# Mutations in a minibinder against ribosomal protein bS16

The starting design was a 64-residue helical minibinder that laid its first helix across strands and neighbouring loops of the target, small ribosomal subunit protein bS16 from Lentisphaerota. All structures and effects described here were predicted, and none came from a binding measurement.

Target sequence: MSVVIRLRRTGKRNAACHRIVVTDSRKPRDGSFLENIGVYDPRHKFEKIDLERVDYWIPRGAQPSETVAAIIKRARAGQSPDATSSAAAEAAKTEA

Starting binder: GEEEEEEGEEDEELAEAMLDFLESIVRTKPPREARREAREIYRRMPQLRRYRRFRRRVRRILAQ

Predicted complex (target, then binder):
């Protein structure tokens, strides 16, 4: 089974909102998907991905698209202590 | 009320995508994590609070 993680447009063609879905690479983009694991809306500057499900699927051969890989990398950086300390230092200074 | 339908259509599509995501979280995660995710989304996206389905779903998750 070839699994990919990619964006699927949620609304009409003029809407930028996407779902992040796990699907079989042999299926059409409009076909069924295995799991919805996130939302990506660049117009609202919103992205959310379930890293638990990413960590489940990646070792099982899931291939994220380029955009999804960037979302995953950003989400993991927010979870990482070292990446958090770099960005968090700036945010903490603002709060103080 | 008559807030008009101008900008609400784009936010409505985002609200529907968020409802789908919240449904997936409820199915796959313990209730405490589902509440945390719903609370964060509700806080980050105040424009979605005008959508009754979104508010009610978040409240149900938080009440678990």
């Amino acid at each position: 089974m070839s699994v990919v993680i990619r964006l699927r447009r949620t609304g009409k063609r003029n809407a930028a909102c996407h779902r992040i879905v796990v699907t079989d690479s042999r299926k059409p983009r409009d076909g069924s998907f295995l799991e919805n694991i996130g939302v990506y809306d660049p117009r609202h500057k919103f992205e959310k991905i379930d890293l638990e499900r990413v960590d489940y699927w990646i070792p099982r051969g899931a291939q994220p698209s380029e955009t999804v890989a960037a979302i995953i990398k950003r989400a993991r950086a927010g979870q990482s202590p070292d990446a958090t300390s770099s960005a968090a230092a700036e945010a903490a200074k603002t709060e103080a | 009320g008559e807030e008009e339908e101008e900008e609400g259509e784009e936010d409505e599509e985002l609200a529907e995508a968020m409802l789908d995501f919240l449904e997936s979280i409820v199915r796959t995660k313990p209730p405490r994590e589902a509440r945390r995710e719903a609370r964060e989304i509700y806080r980050r996206m105040p424009q979605l609070r005008r959508y009754r389905r979104f508010r009610r779903r978040v409240r149900r998750i938080l009440a678990q």

Along helix 1, binder Leu14, Ala17, Met18 and Phe21 covered a patch that included target Cys17, Ile37, Gly38, Val39 and Phe46. Binder Glu10, Asp20, Lys29 and Glu37 formed salt bridges around it. Each mutant was built on, and compared with, the best design so far, called the template. Residues belong to the binder unless marked as the target's.

## Met18Val

Introducing Met18Val raised the predicted affinity. In helix 1, methionine had touched target Val39 and Phe46. The shorter valine kept only Phe46, which Ile41 of helix 2 now also reached. A compact side chain may have let the helices settle around that ring. This mutant became the template.

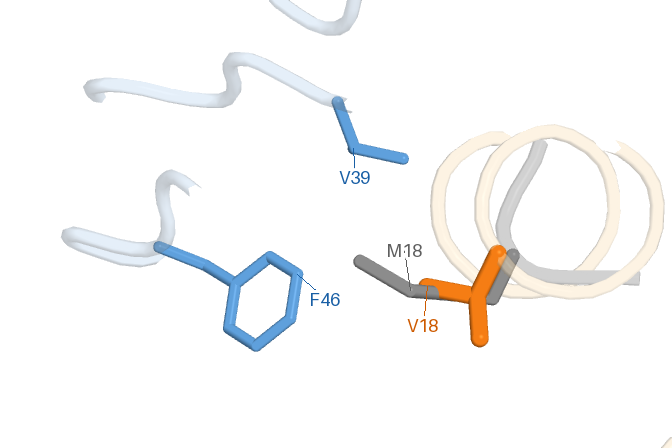
Met18Val beside target Val39 and Phe46, with the old side chain gray, the new one orange and target residues blue. In every panel, a dashed line is a polar contact in that particular model; some don't hold up in repeat predictions, and the text doesn't count them.

## Gly1His/Phe21Leu/Thr28Arg

This combination made predicted binding essentially no different, and the template stayed. Leu21 covered the same target residues as phenylalanine: Ile37, Gly38, Val39 and Lys48. Arg28, at the end of helix 1, gained a salt bridge to target Asp50 but lay against the like-charged target Arg53. Position 1 remained outside the interface. Val18 and Ile41 lost target Phe46, so gains and losses may have cancelled.

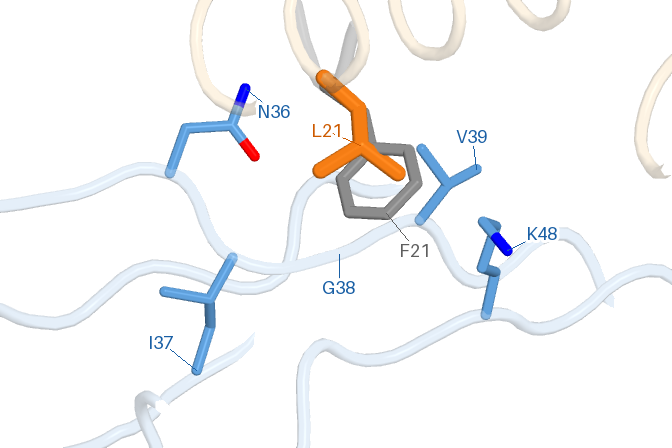
Phe21Leu with target Asn36 to Val39 and Lys48.

## Phe21Met

For Phe21Met, the model gave impaired binding. Methionine no longer reached target Ile37, and Val18 and Ile41 lost target Phe46, although Ile41 picked up target Lys48. A slender, flexible chain probably filled this patch less well than the ring.

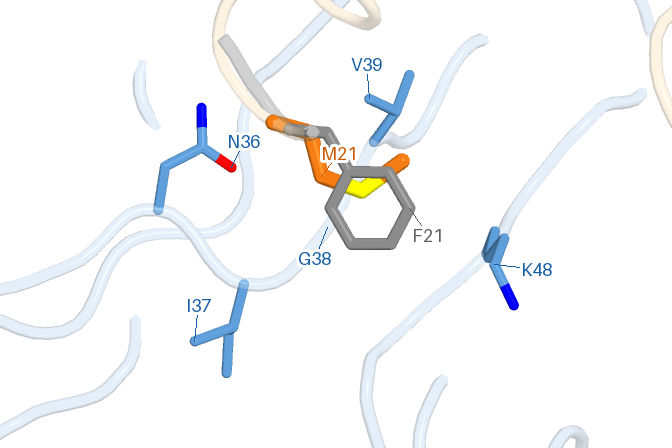
Phe21Met with target Asn36 to Val39 and Lys48.

## Leu14Ile/Val18Met/Ser24Gly/Ile25Trp

These four helix 1 mutations resulted in a predicted loss of binding. Leu14 had touched target Cys17, Asp41 and His44, whereas isoleucine touched only Cys17. Gly24 lacked the hydroxyl that had hydrogen-bonded to the backbone of target Asn36. Met18 regained target Val39 and Trp25 reached target Ile49 and Asp50, but the extra bulk evidently did not compensate.

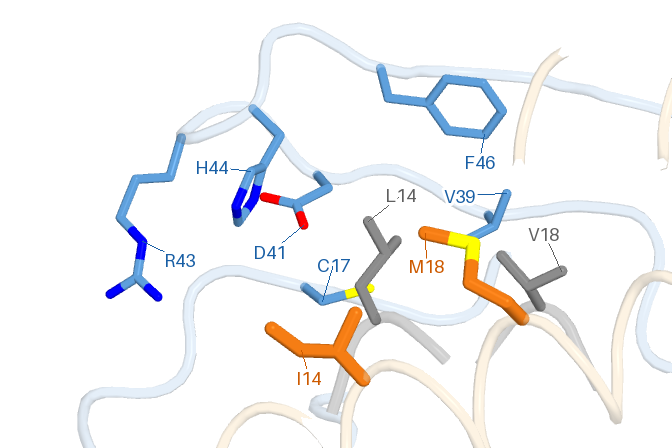
Leu14Ile and Val18Met with target Cys17, Val39, Asp41, Arg43, His44 and Phe46.

## Glu10Ser/Asp11Glu

This mutant's computed affinity was roughly maintained, and the template stayed. Early in helix 1, Ser10 gave up the salt bridge to target Arg43, and Glu11 lost aspartate's hydrogen bond to target His44. Both bonds seemed dispensable, perhaps because water competes well for polar groups at an interface's edge.

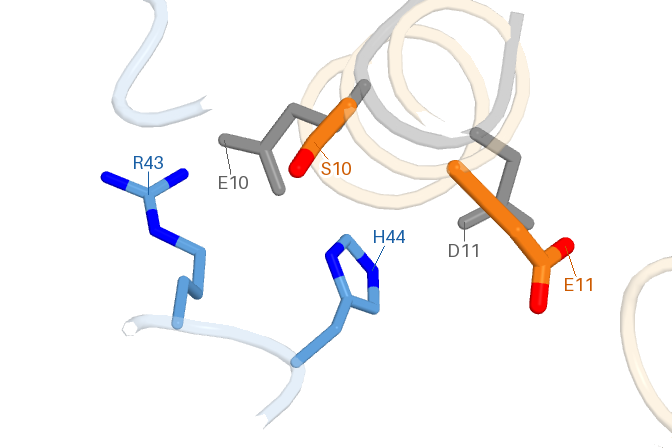
Glu10Ser and Asp11Glu near target Arg43 and His44.

## Phe21Leu/Met45Leu

Predicted affinity after Phe21Leu/Met45Leu stood above the template's. Leu21 again preserved the ring's contacts. In the loop after helix 2, Leu45 kept target Phe46 but not His44. Nearby, Arg44 gained a hydrogen bond to the backbone of target Glu47, and Ile41 moved from target Phe46 to Lys48. The pair may have seated helix 2 better, and both mutations were carried forward.

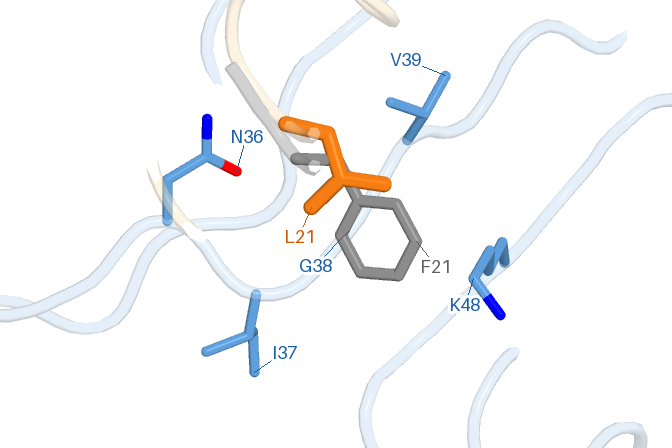
Phe21Leu with target Asn36 to Val39 and Lys48.

## Glu10Ser/Glu33Arg/Arg52Ala

Introducing these three mutations increased the modelled affinity. Glu33 in helix 2 had sat near target Glu52, and arginine turned that repulsion into a salt bridge. This was the likeliest explanation, though it was not tested alone. Ser10 touched target Arg43 without the former salt bridge, and position 52 in helix 3 had no lasting contact either way. All three entered the template.

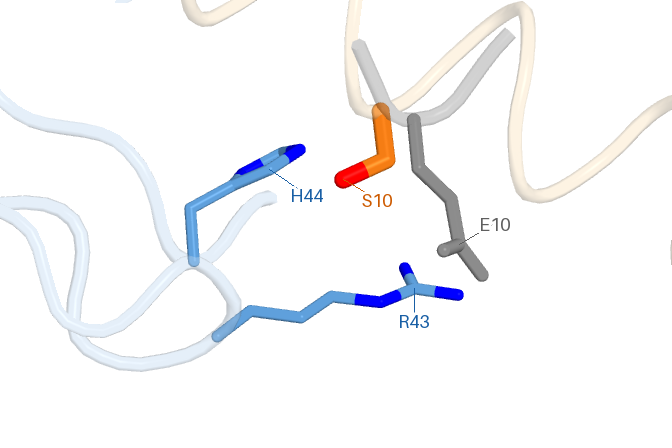
Glu10Ser near target Arg43 and His44.

## Leu14Lys/Lys29Gly

Leu14Lys/Lys29Gly made predicted binding much weaker. Lys14 formed a salt bridge with target Asp41 and a hydrogen bond with target His44, but gave up leucine's packing, including that against target Cys17. Gly29, in the loop after helix 1, lost the bridges to target Asp50 and Glu52. The new polar bonds at 14 may not have repaid the cost of stripping water from a charge.

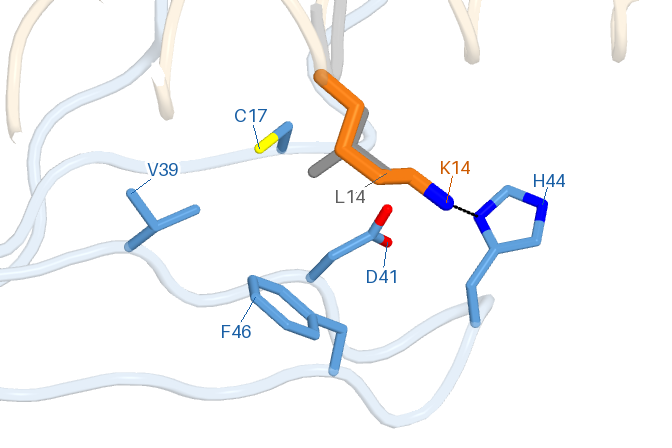
Leu14Lys with target Cys17, Val39, Asp41, His44 and Phe46.

## Asp11Glu/Glu16Tyr/Ile41Met/Gln47Pro

Here the model returned severely impaired binding. Glu11 rested on target His44 without a hydrogen bond, Tyr16 found no stable partner, and Met41 added target Phe46 to its Lys48 contact. Pro47 lost glutamine's contact with target His44. The contacts did not explain so large a drop, though proline may have constrained the loop after helix 2.

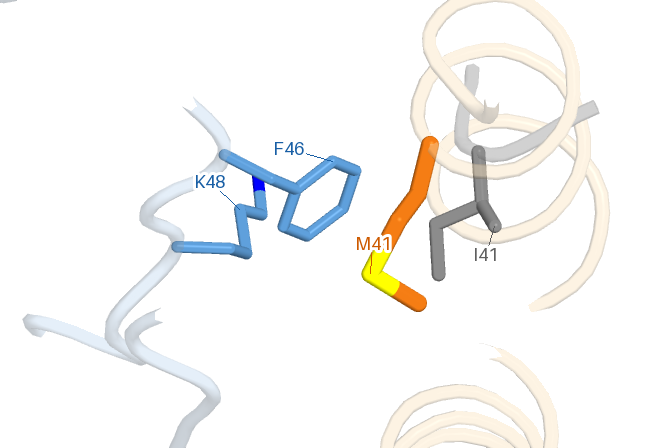
Ile41Met beside target Phe46 and Lys48.

## Glu6Gly/Glu13Asp/Arg33Glu/Arg44Met

With these mutations, the result was a predicted loss of binding. Returning to Glu33 removed the salt bridge to target Glu52. Met44 still touched target Phe46 but could not supply arginine's hydrogen bond to the backbone of target Glu47. Either loss could have mattered. In helix 1, Gly6 dropped a marginal contact with target Arg43, and Asp13 settled against target Ala15.

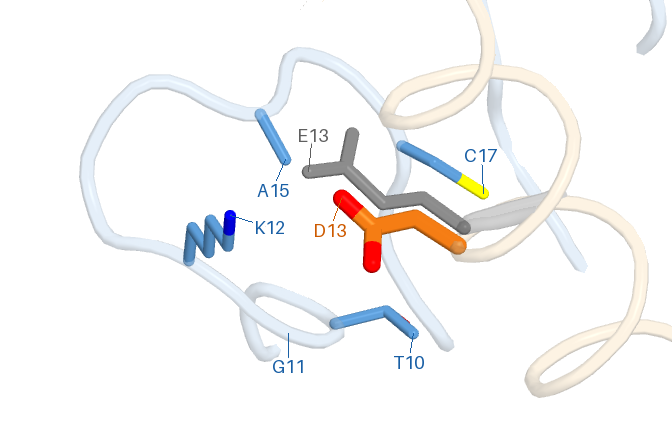
Glu13Asp with target Thr10, Gly11, Lys12, Ala15 and Cys17.

## Leu14Phe/Leu21Asn/Ser24Asn/Ile41Glu

This mutant's predicted affinity fell sharply. Phe14 traded target Cys17 for Phe46, and Asn21 left target Ile37 while hydrogen-bonding to target Asn36. Asn24 kept serine's backbone bond, and Glu41 gained a salt bridge to target Lys48. Two hydrophobic positions had become polar, and their new bonds apparently could not make up for the disturbed packing.

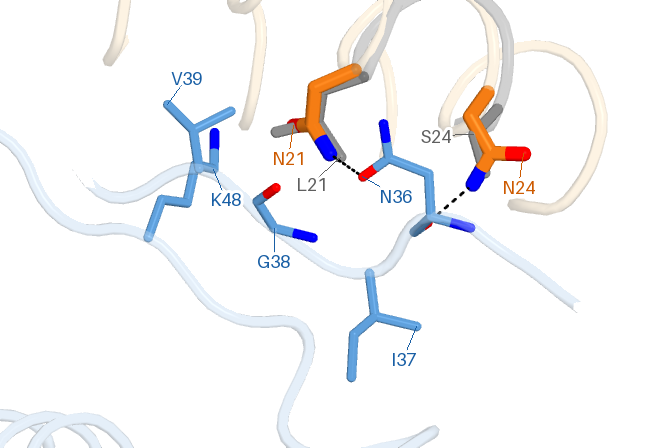
Leu21Asn and Ser24Asn with target Asn36 to Val39 and Lys48.

## Glu3His/Asp11Glu/Glu16Asp/Thr28Arg

Computed affinity after these mutations exceeded the template's, and all four were kept. Where threonine had made no lasting contact, Arg28 bridged to target Asp50 and hydrogen-bonded to the backbone of target Asn36, despite lying against target Arg53. Glu7 took over the bond to target His44 from position 11, while His3 and Asp16 had no stable partners. Arg28 plausibly helped, but it had appeared earlier, without the backbone bond, in a mutant that gained nothing.

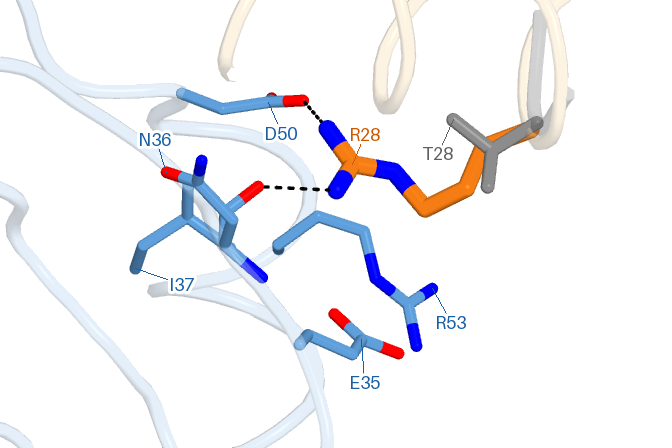
Thr28Arg with target Glu35, Asn36, Ile37, Asp50 and Arg53.

## Ser10Glu/Glu13Tyr/Arg28Val/Gln47Tyr

Introducing this set lowered the predicted affinity. Val28 still touched target Arg53 but lost both of arginine's polar bonds, and Glu7 let go of target His44. Glu10 restored the bridge to target Arg43, Tyr13 lay on target Gly11, Lys12 and Ala15, and Tyr47, like glutamine, only grazed target His44. The peripheral gains seemingly counted for less than the losses.

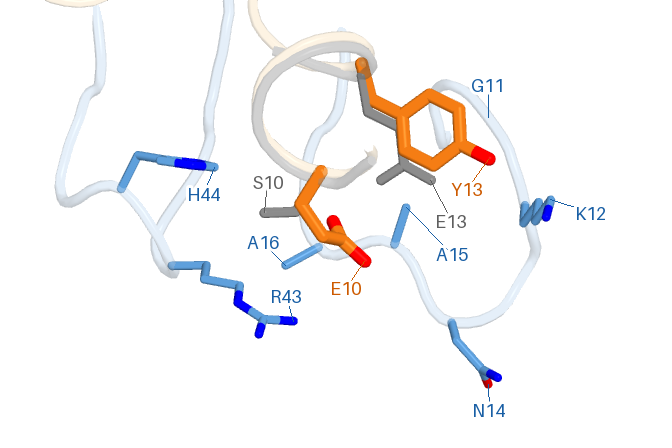
Glu13Tyr and Ser10Glu with target Gly11, Lys12, Asn14 to Ala16, Arg43 and His44.

## Glu7Leu/Ser24Ala/Arg49His

These mutations made modelled binding weaker. Leu7 could not hydrogen-bond to target His44, nor Ala24 to the backbone of target Asn36, and Glu37 lost its bridge to target Lys48. Loop position 49 stayed clear of the target. As with Gly24 earlier, the missing hydroxyl was a plausible contributor.

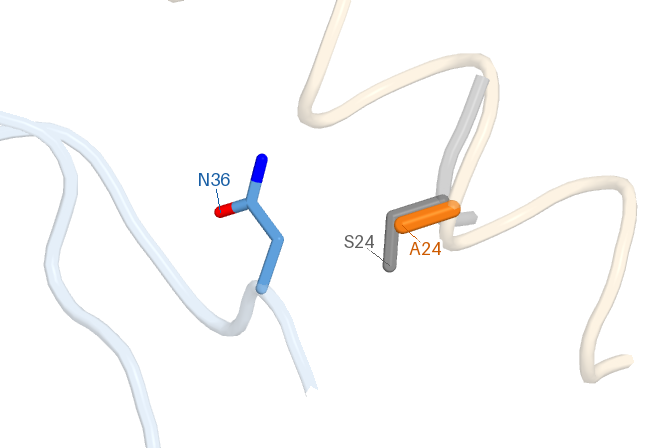
Ser24Ala beside target Asn36.

## Glu7Asp/Leu14Gln/Leu21Ile/Glu40Asp

The model gave greatly impaired binding for this set. Gln14 put a polar amide in leucine's place, hydrogen-bonding to target Asp41. Ile21 touched target Asn36 but lost target Val39 and Lys48, and Ala17 also lost Val39. Asp7 switched from target His44 to Arg43, and Asp40 kept the bridge to target Lys48. Disruption of the central packing was the likely cause.

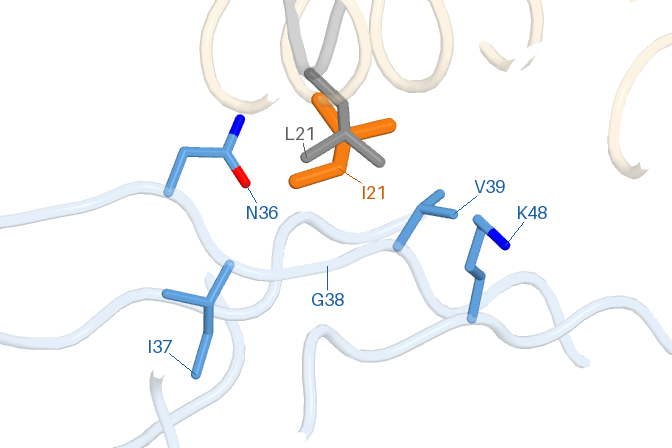
Leu21Ile with target Asn36 to Val39 and Lys48.

## Asp20Asn/Lys29Asp

When the binder took on Asp20Asn/Lys29Asp, the predicted result was a large loss of binding. Neutral Asn20 lost the salt bridge to target Arg19. Asp29 lost the bridges to target Asp50 and Glu52, whose charge it now shared. The binder shifted on the target, and Leu14 came off target Asp41 and His44, suggesting that charge pairing had helped position helix 1.

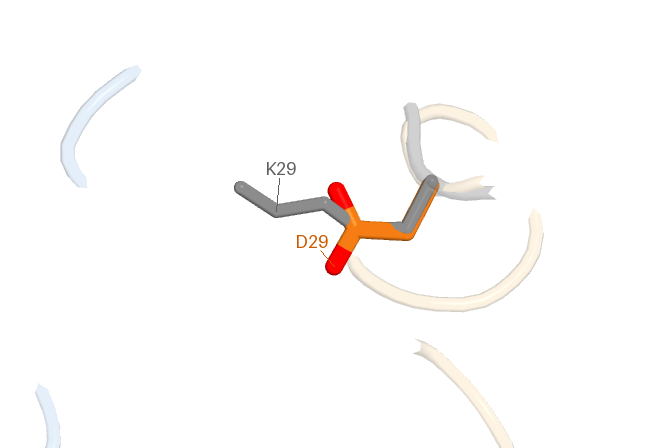
Lys29Asp, with the old binder laid onto the new pose and no target residue close enough to draw.

## Glu7Ile/Lys29Asn

This mutant's predicted affinity was about unchanged, and the template stayed. Ile7 lost the bond to target His44, and Asn29 lost both of lysine's salt bridges. Arg28 swung from target Asn36 and Asp50 to Glu35, while Val18 gained target Val39 and Phe46. Neither Glu7 nor Lys29 thus seemed essential, which pointed to the partner mutations, or to the particular replacements, in the earlier losses.

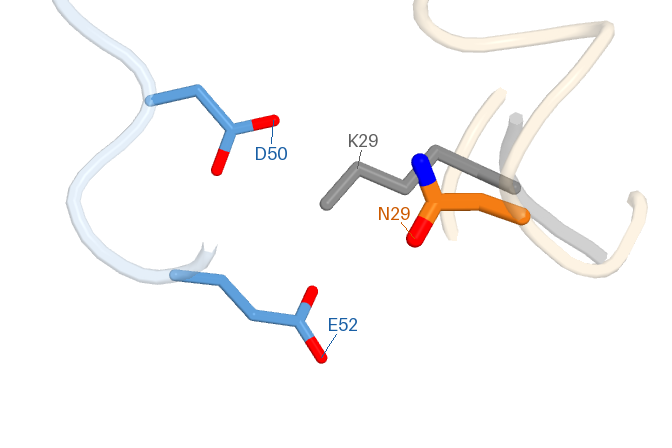
Lys29Asn near target Asp50 and Glu52.

## Leu45Trp

Predicted affinity after Leu45Trp stood far below the template's. Tryptophan still touched target Phe46, as Leu14 and Val18 now did too. However, Arg44 lost both that ring and the backbone of target Glu47, and Glu7 lost target His44. The bulky indole probably crowded Arg44 out of place.

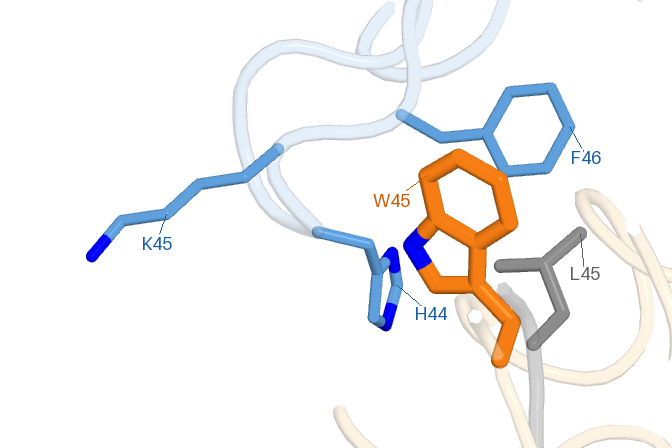
Leu45Trp with target His44, Lys45 and Phe46.

## Leu21Glu/Ser24Gly

Introducing this pair greatly lowered the computed affinity. Glu21 left target Ile37 and Gly38 and bridged to target Lys48, which Glu40 then lost. Gly24 again gave up target Asn36. The mutant had in effect swapped one salt bridge for another while shedding packing and a hydrogen bond.

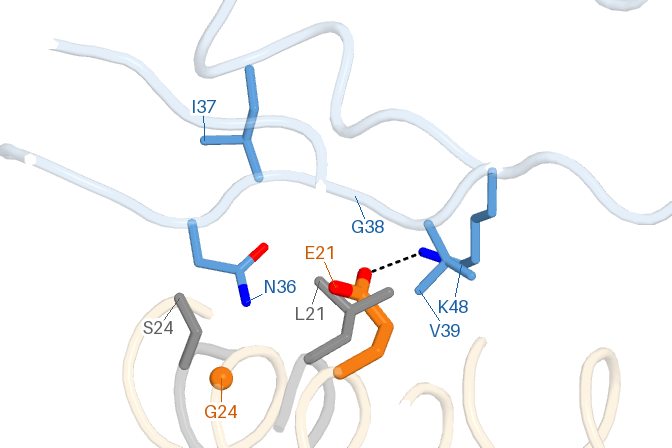
Leu21Glu and Ser24Gly with target Asn36 to Val39 and Lys48.

## The final design and the target's preferences

The best design was the Glu3His/Asp11Glu/Glu16Asp/Thr28Arg mutant, which also carried Glu10Ser, Met18Val, Phe21Leu, Glu33Arg, Met45Leu and Arg52Ala. Its interface was modelled with confidence, and its predicted binding was far better than the starting design's.

Final binder: GEHEEEEGESEEELADAVLDLLESIVRRKPPRRARREAREIYRRLPQLRRYARFRRRVRRILAQ

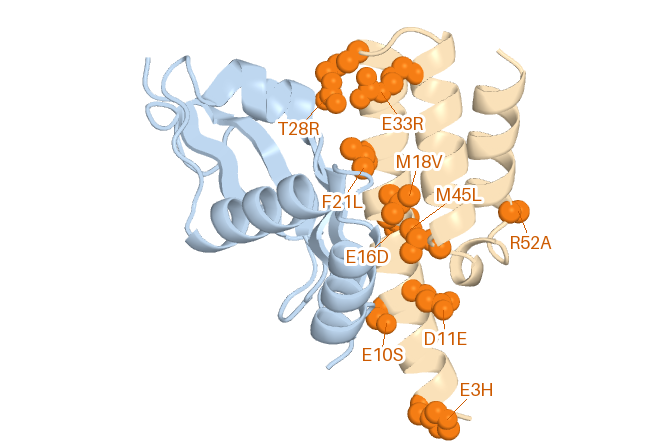
The final complex, with the target pale blue, the binder pale orange and side chains that differ from the start as orange spheres.

The predictions favored a centre of modestly sized hydrophobic residues: Leu14 against target Cys17, Asp41 and His44, Ala17 on target Val39, and Leu21 across target Ile37 to Val39. Valine was preferred to methionine at 18, with Leu45 on target Phe46 and Ile41 on target Lys48.

Around that centre, they favored a hydrogen-bonding side chain at 24 for the backbone of target Asn36, and Arg44 for that of target Glu47. The better designs also matched local charge, with acids at 20 for target Arg19 and at 37 and 40 for target Lys48, and arginines at 28 and 33 for target Asp50 and Glu52. Polar bonds from positions 7, 10 and 11 appeared optional.

The predictions disfavored methionine at 21 and tryptophan at 45, each tested alone. On the less direct evidence of combined mutants, they also argued against polar or β-branched residues at 14 and 21, glycine or alanine at 24, and acids facing target Asp50 and Glu52.